Antibody variants against basic phospholipase A2 PC17

The target is basic phospholipase A2 PC17 from Laticauda laticaudata: NLIQFTYLIECANKGRRTSFNYADYGCYCGIGGSGTPVDKLDRCCKTHDECYAQAEKKGCYPKLTMYNYYCGEGGPYCNSKTECQRFVCDCDVRAADCFARYPYNNKNYNINTSKRCK

The starting antibody Fv, with its heavy chain (HC) and light chain (LC) each numbered sequentially: VH: QVQLVQSGAEVKKPGSSVKVSCKASGYSITSDVISWVRQAPGQGLEYLGYIFVYDGLTNYNEKFKGRVTITADKSTSTAYMELSSLRSEDTAVYYCARGISSSVGMDLFAVWGQGTMVTVSS VL: DVVMTQSPLSLPVTLGQPASISCRSSQSFANGGRNMAVNWFQQRPGQSPRRLIYKLSNRDSGVPDRFSGSGSGTDFTLKISRVEAEDVGVYYCMQLAQQPFTFGQGTKLEIK

In silico complex, binder last:
Amino acid sequence: NLIQFTYLIECANKGRRTSFNYADYGCYCGIGGSGTPVDKLDRCCKTHDECYAQAEKKGCYPKLTMYNYYCGEGGPYCNSKTECQRFVCDCDVRAADCFARYPYNNKNYNINTSKRCK
Amino acid sequence: QVQLVQSGAEVKKPGSSVKVSCKASGYSITSDVISWVRQAPGQGLEYLGYIFVYDGLTNYNEKFKGRVTITADKSTSTAYMELSSLRSEDTAVYYCARGISSSVGMDLFAVWGQGTMVTVSS
Amino acid sequence: DVVMTQSPLSLPVTLGQPASISCRSSQSFANGGRNMAVNWFQQRPGQSPRRLIYKLSNRDSGVPDRFSGSGSGTDFTLKISRVEAEDVGVYYCMQLAQQPFTFGQGTKLEIK
């Protein structure tokens, strides 16, 4: 669920960045989502939004589904058994790893989405 | 400054229902998650459930499933908790607590309301 | 349900001395990164609870740095490096690792 996603983001970033840093980034990280992603990090958020949409089509509840996961030295990974738990956990781990892979550009935090995300 | 202001104290008879309100003031446009917790006199804290205010999605403590209903009104930034089929052991202070959510996470129980005393007696 | 057991339940402390409150979970949080799913709250006499620590060890805004949280597995600790008069109250741990979320029974901190 979203509480666990918060922890996975911190796990993948080794504590350097938290879900707060991503909560209002670009066009897709945070509330809403439209337009062309402003960078590769924003694209991570768009892909995660689409992953959640797919989970919902399967009858899963990604915001509420509690899954099992580990935070190891190599970052987060899933250890969940049901189809919904595994699918949602995979969405979150892929996004957390994606956030850690790409540069964070401070100019893309808190942008004017009504102008720039059409 | 975000503040949560709850409705006033209530005295109820067994078998009736109570509905407590929780209004956010100083409110940002960030999506809210409002949680409910109760505390019987001289006792500890007990989680009841929460609601995503913007879409109405809820999660309940299974212990209270069927008796607790959590709702919200986005236009007034107000959440509600209704507890039905009241018993004397439901006598408690009921708290709301604010959290926030986004597509990248959720943080709960950050800011608490002042509490609403509900007394159930015959 | 995950049971959170606090120790001690009553904690008299001399002003300026350290205090330590233990919280033990009935299930291990060591695997799956769930150690971060522990919060601590302070409830001063006659007041609502106030969050002190979230995500195991992060102090909330305005919380003095004399408060710290730590732990792993089944054992979690809130420490106060130097107790002040304003620290009187009841302290609760909370787990958010598993639904339903559950609190410890509380530790009442008093000044000797």

All structures and outcomes here come from computed predictions, and none from measurement.

Q: What do HC S103G, LC N31Q and LC A97G do to the starting design?

A: Computed binding falls sharply. HC S103 in CDR-H3 hydrogen-bonds to the backbone of target G30, whereas glycine only grazes that area. LC Q31 also loses target Y70. Glycine may leave CDR-H3 too flexible, though its effect is not isolated.

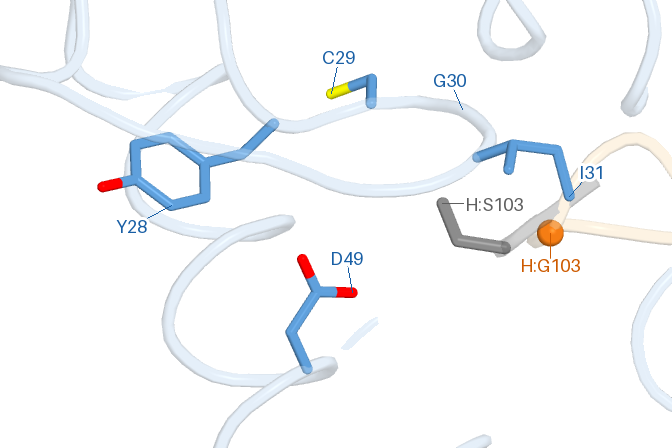
HC S103G near target Y28, G30 and D49, with the old side chain in gray, the new in orange and target residues in blue. Here and below, any dashes link polar atoms that lie close in one sampled model; the text counts only contacts that most of the models share.

Q: How does the starting design respond to HC G105M, LC N31Q and LC R34G?

A: The predicted effect is negative. The new CDR-H3 methionine reaches target F20 and A23, while neighboring HC V104 gives up target S19 and A23. In CDR-L1, Q31 keeps target Y70 and the G34 backbone bonds to target Y69. These contacts do not clearly explain the decline.

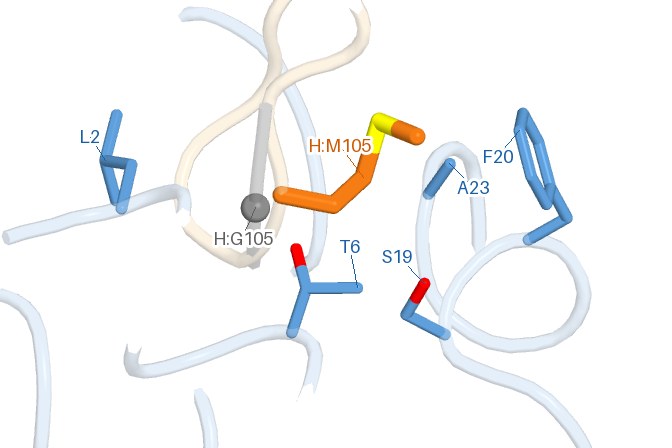
HC G105M beside target S19, F20 and A23.

Q: What if HC G105M comes with LC A37S and LC Q99D?

A: Computed binding goes up, and this mutant becomes the current lead. HC M105 covers target S19, F20 and A23, a helical patch that glycine has no side chain to reach. LC S37 adds a hydrogen bond to target Y7, while LC D99 in CDR-L3 draws back from target M66. Methionine suits that largely nonpolar patch, but it also appears in the preceding mutant, so credit belongs to the combination.

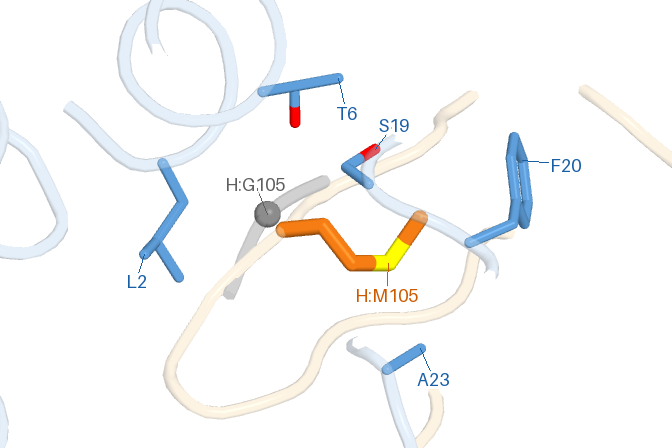
HC G105M with target L2, T6, S19, F20 and A23.

Q: How do LC N31Q, G33N and S37A affect the current lead?

A: Computed binding holds level, and the current lead stays. Within CDR-L1, Q31 gains a hydrogen bond to target Y70, and N33 rests against target Y69 as the backbone bond to that residue passes to LC G32. LC A37 still meets target Y7, suggesting that the serine hydroxyl is dispensable here.

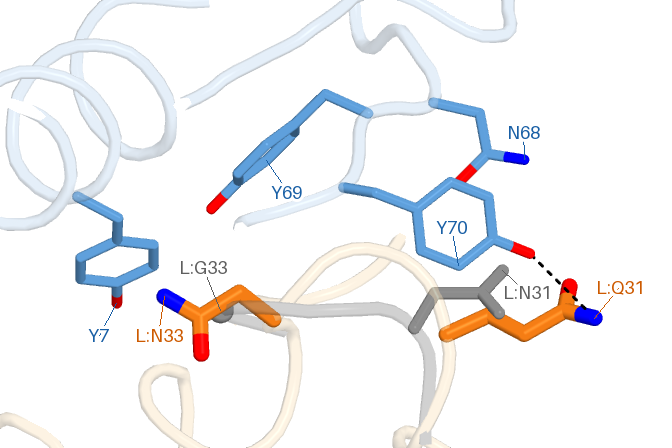
LC N31Q and G33N near target Y69 and Y70.

Q: What follows from HC F52I, HC D55W and LC G32A?

A: The predicted effect is neutral, so none is kept. In CDR-H2, isoleucine loses the phenylalanine's contacts with target L2 and K63, and tryptophan trades a salt bridge to target K63 for packing against it and I31. LC A32 makes a backbone hydrogen bond with target Y69. Gains and losses may cancel.

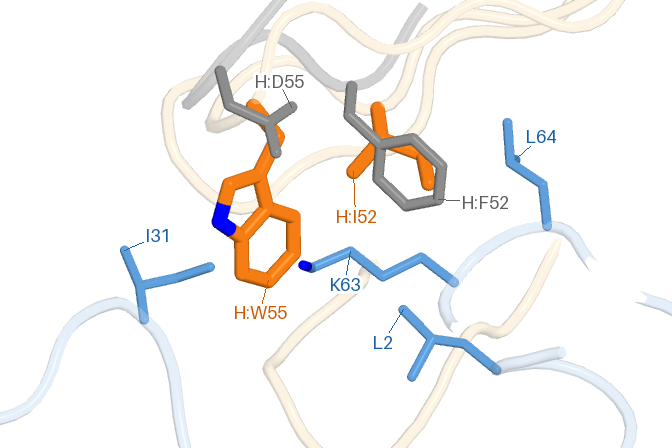
HC D55W and F52I among target L2, I31, K63 and L64.

Q: What about HC Y50W with LC N31L and D99F?

A: Computed binding drops steeply. In the current lead, HC Y50 lies against target L64, LC N31 meets target Y70, and LC D99 skims target M66. The mutant cannot be placed reliably on the target, so its contacts offer no explanation, though added hydrophobic bulk may fit poorly.

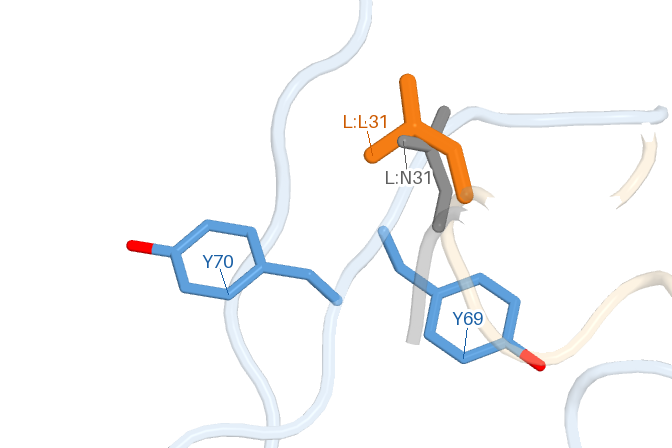
LC N31L with target Y69 and Y70.

Q: What does HC M106I do alongside LC G33N and S37A?

A: Computed binding is much the same, and the current lead is kept. HC I106 lies against target L2 and I3 as the methionine does, but the backbone bond to target T6 is gone. LC N33 exchanges a backbone bond to target Y69 for contact with C71, and LC A37 stays against target Y7. Either nonpolar side chain seems able to cover target L2 and I3.

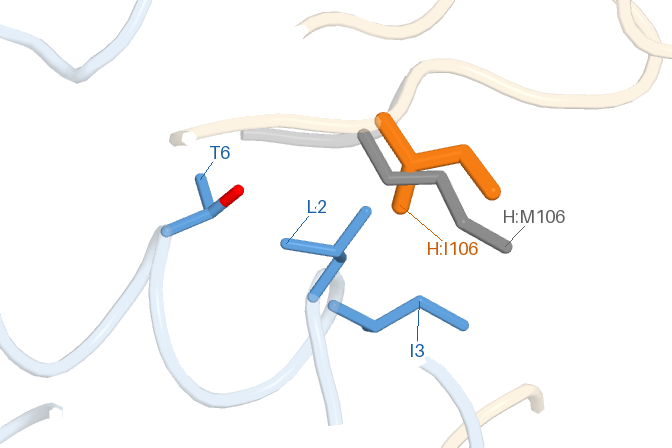
HC M106I beside target L2, I3 and T6.

Q: What is the effect of LC M36L on its own?

A: The predicted effect is negligible, so the replacement is not taken forward here. Like methionine, leucine at this CDR-L1 position rests against target Y7 and bonds to it through the backbone. The two similarly sized nonpolar side chains appear interchangeable.

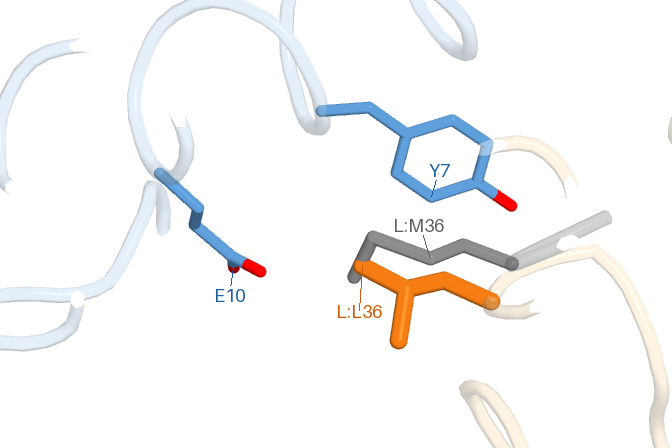
LC M36L near target Y7 and E10.

Q: How does a mutant carrying HC T58E, HC L108F and LC A97Y fare?

A: The predicted effect is strongly negative. The original residues only brush target L64, I3 and M66, respectively, and the mutant has no dependable modelled arrangement. Light contact may not mean there is room for a ring or a charge, but the responsible replacement is unknown.

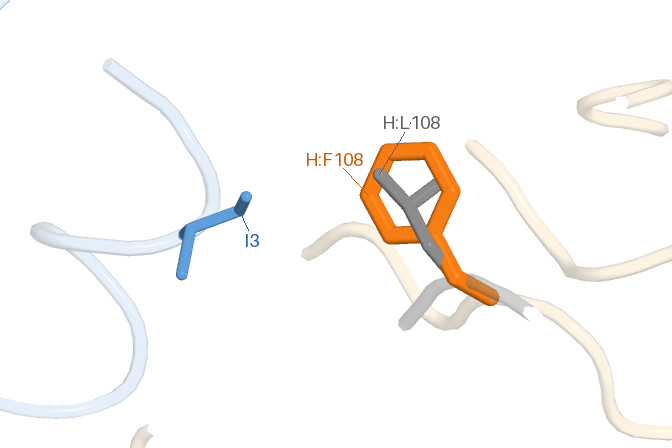
HC L108F beside target I3.

Q: What happens with HC T58L, HC V104W and LC R34I?

A: Computed binding goes far down. HC V104 normally sits in an aromatic pocket formed by target F5, Y22 and F99, and LC R34 lies along target Y69. Tryptophan may overfill that pocket, although this complex is too uncertain to show it.

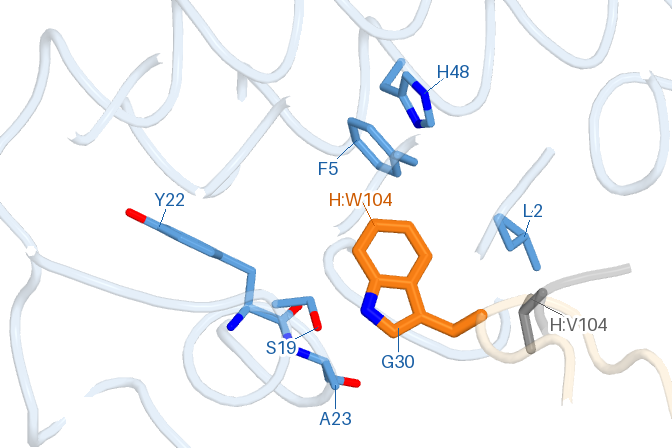
HC V104W near target F5, Y22 and H48, with the old binder overlaid on the new pose.

Q: What comes of HC F52L, HC S101Y and LC M36L?

A: The predicted effect is positive, and all three enter the current lead. HC Y101 in CDR-H3 settles against target I31, which serine hardly reaches. HC L52 keeps target K63 but releases L2, and LC L36 preserves the contacts with target Y7. Covering an isoleucine with an aromatic ring is a plausible source of the gain, though the two HC replacements are not tested separately.

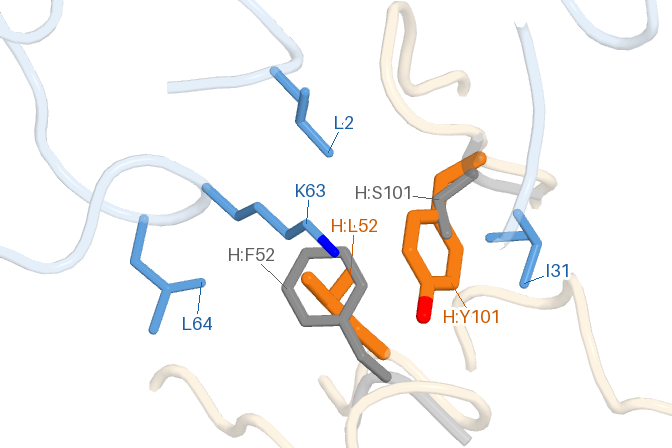
HC F52L and S101Y near target L2, I31 and K63.

Q: How do HC L52M, Y54W and V104M compare with this new lead?

A: Computed binding is essentially unchanged, and the current lead stands. HC M52 and W54 retain target K63 and I31, respectively. HC M104 keeps the aromatic pocket and extends to target C29, C45 and H48, while CDR-L1 loses contacts with target Y69 and Y70. A fuller pocket brings no net advantage in this combination.

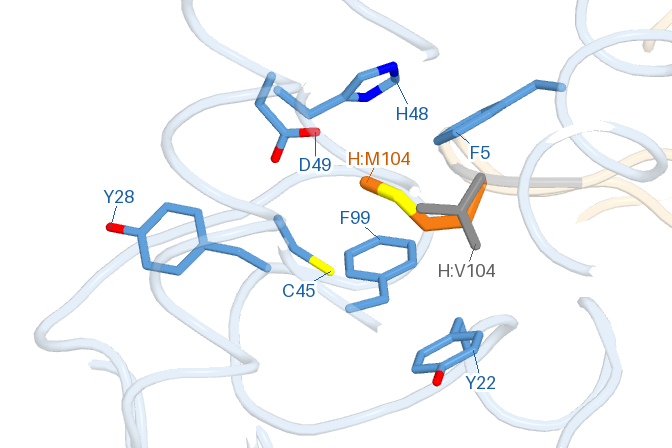
HC V104M among target F5, Y22, C45, H48 and F99.

Q: What is the effect of HC S102N, HC V104Y and LC L96D?

A: Computed binding dips slightly. HC N102 bonds to the backbone of target A23, and LC D96 in CDR-L3 bonds to target Y7. HC Y104 hydrogen-bonds to target C45 and D49 but leaves Y22. The cost of burying polar groups may outweigh their bonds.

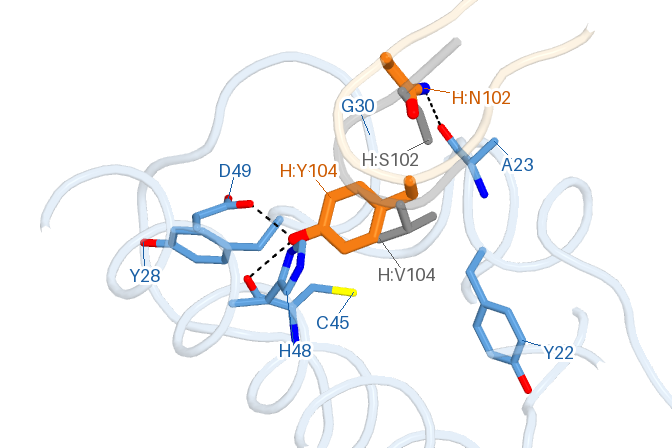
HC V104Y and S102N near target A23, C45 and D49.

Q: Where do HC M106H, LC S37M and LC A97M take the design?

A: The predicted effect is large and negative, and the antibody docks differently. HC M106 lies across target L2 and I3, with a backbone bond to T6; histidine instead meets target N1 and I3. Both new LC methionines press against target Y7. Crowding along this helix could explain the shift.

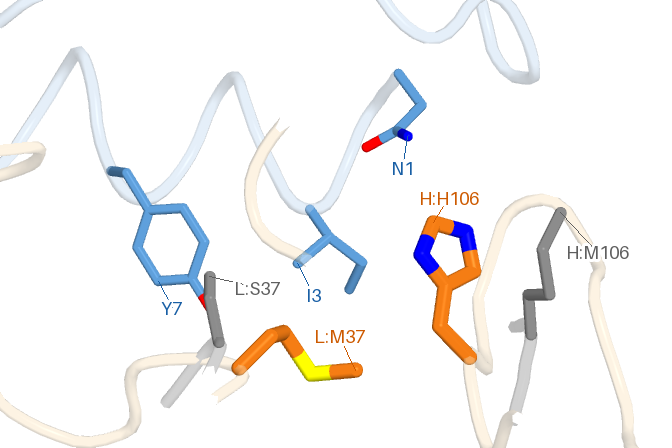
HC M106H and LC S37M near target N1, I3 and Y7, with the old binder overlaid on the new pose.

Q: What does LC R34G do alone?

A: Computed binding stays about the same, and arginine is retained. Glycine gives up most contact with target Y69, while the LC G32 backbone gains a bond to it. The arginine side chain appears to contribute little overall.

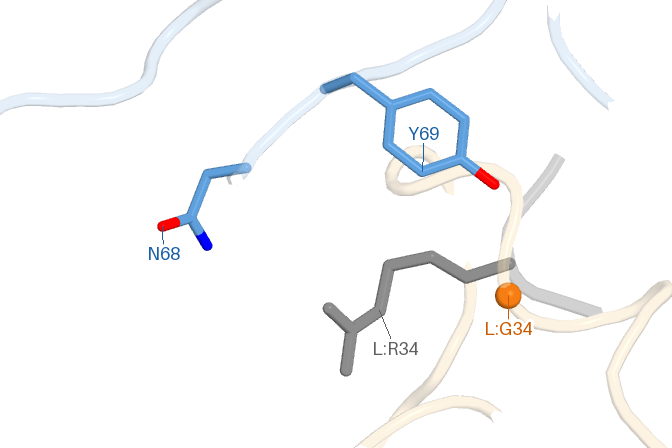
LC R34G beside target N68 and Y69.

Q: And HC L108P alone?

A: Computed binding rises, so proline joins the current lead. This CDR-H3 position loses most of its contact with target I3, but HC L57 regains target L64 and the framework residue LC Y54 reaches target F20. Proline restricts the backbone, so the benefit may come indirectly through loop shape.

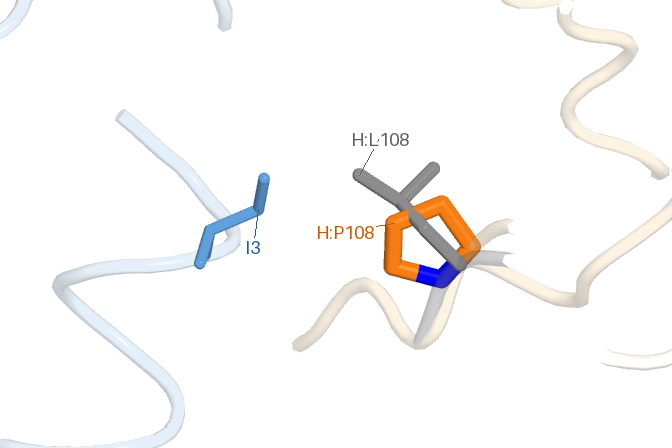
HC L108P beside target I3.

Q: What results from HC T58M, LC N31V and LC Q98M?

A: There is no clear predicted effect, and none is adopted. Both methionines stay peripheral, near target L64 and M66. LC V31 loses the asparagine's bond to the target Y69 backbone and its contact with Y70. New contacts, including HC V104 with target I9, may compensate.

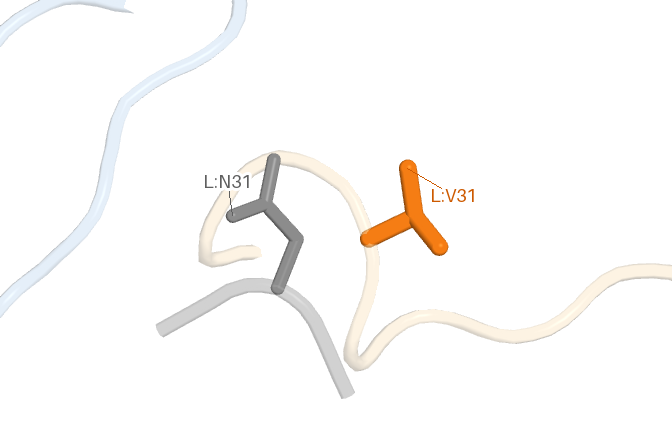
LC N31V, with the old binder overlaid on the new pose and no target residue near enough to draw.

Q: How does the current lead take HC L52M, Y54Q and V104Q?

A: The predicted effect is mildly negative. HC M52 adds target L2 and HC Q54 keeps target I31, but HC Y101 loses both. HC Q104 remains in the pocket and bonds to the target G30 backbone. Its polar amide may suit the aromatic walls less well than valine does.

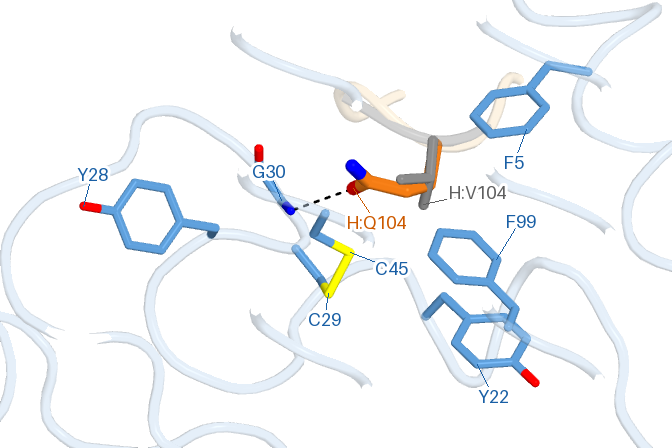
HC V104Q among target F5, Y22, G30 and F99.

Q: What do LC N31Q, G33N and D99E change?

A: Computed binding hardly moves, leaving the current lead in place. LC Q31 hydrogen-bonds to target Y70 instead of Y69, LC N33 meets target C71, and LC E99 keeps target M66. LC K55 loses packing against target Y7 and E10, perhaps offsetting any gain.

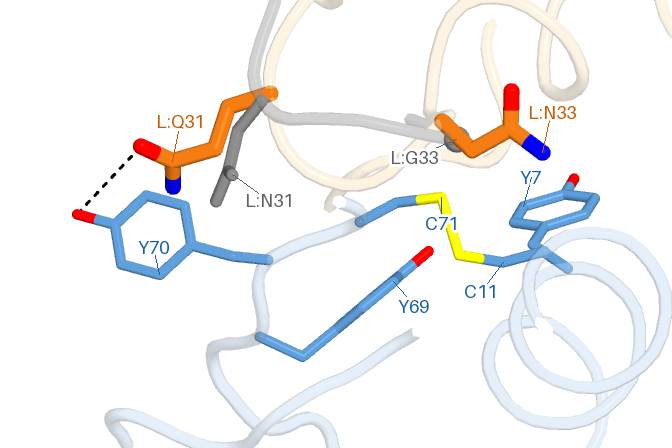
LC N31Q and G33N near target Y69, Y70 and C71.

The best design carries HC F52L, S101Y, G105M and L108P with LC M36L, A37S and Q99D, and its computed binding is far above that of the start: VH: QVQLVQSGAEVKKPGSSVKVSCKASGYSITSDVISWVRQAPGQGLEYLGYILVYDGLTNYNEKFKGRVTITADKSTSTAYMELSSLRSEDTAVYYCARGIYSSVMMDPFAVWGQGTMVTVSS VL: DVVMTQSPLSLPVTLGQPASISCRSSQSFANGGRNLSVNWFQQRPGQSPRRLIYKLSNRDSGVPDRFSGSGSGTDFTLKISRVEAEDVGVYYCMQLAQDPFTFGQGTKLEIK

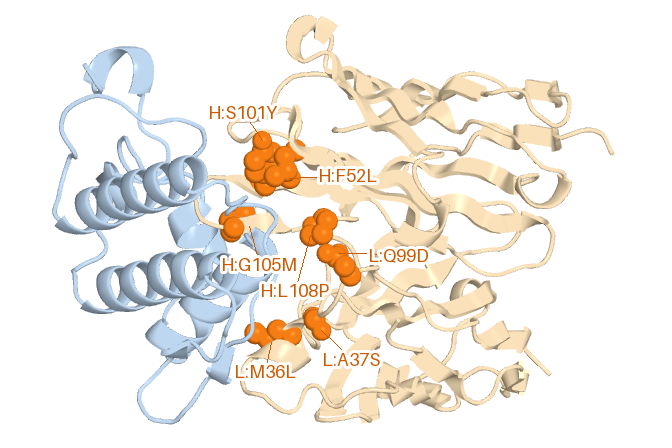
The final complex, with the target in pale blue, the binder in pale orange and side chains that differ from the start as orange spheres.

The predictions favor an interface centered on CDR-H3. That means a nonpolar side chain of modest size, valine or methionine, at HC 104 in the pocket of target F5, Y22 and F99, and serine at HC 103 bonding to the target backbone at Y28 and G30. Around them, HC Y101 covers target L2 and I31, HC M105 covers target F20 and A23, and methionine or isoleucine at HC 106 lies across target L2 and I3. Proline at HC 108 is the only replacement shown to raise computed binding on its own.

At the edges, the favored design pairs HC D55 with target K63 and LC K55 with target E10, and keeps small residues at LC 37 and 97. The stretch of CDR-L1 facing target Y69 and Y70 accepts a range of side chains. The predictions weigh against glycine at HC 103, tryptophan at HC 104, histidine at HC 106, and added bulk at HC 50, HC 108, LC 37 or LC 97, and more mildly against polar groups in the pocket. Each of these cautions comes from mutants with several replacements, so none can be pinned on one position.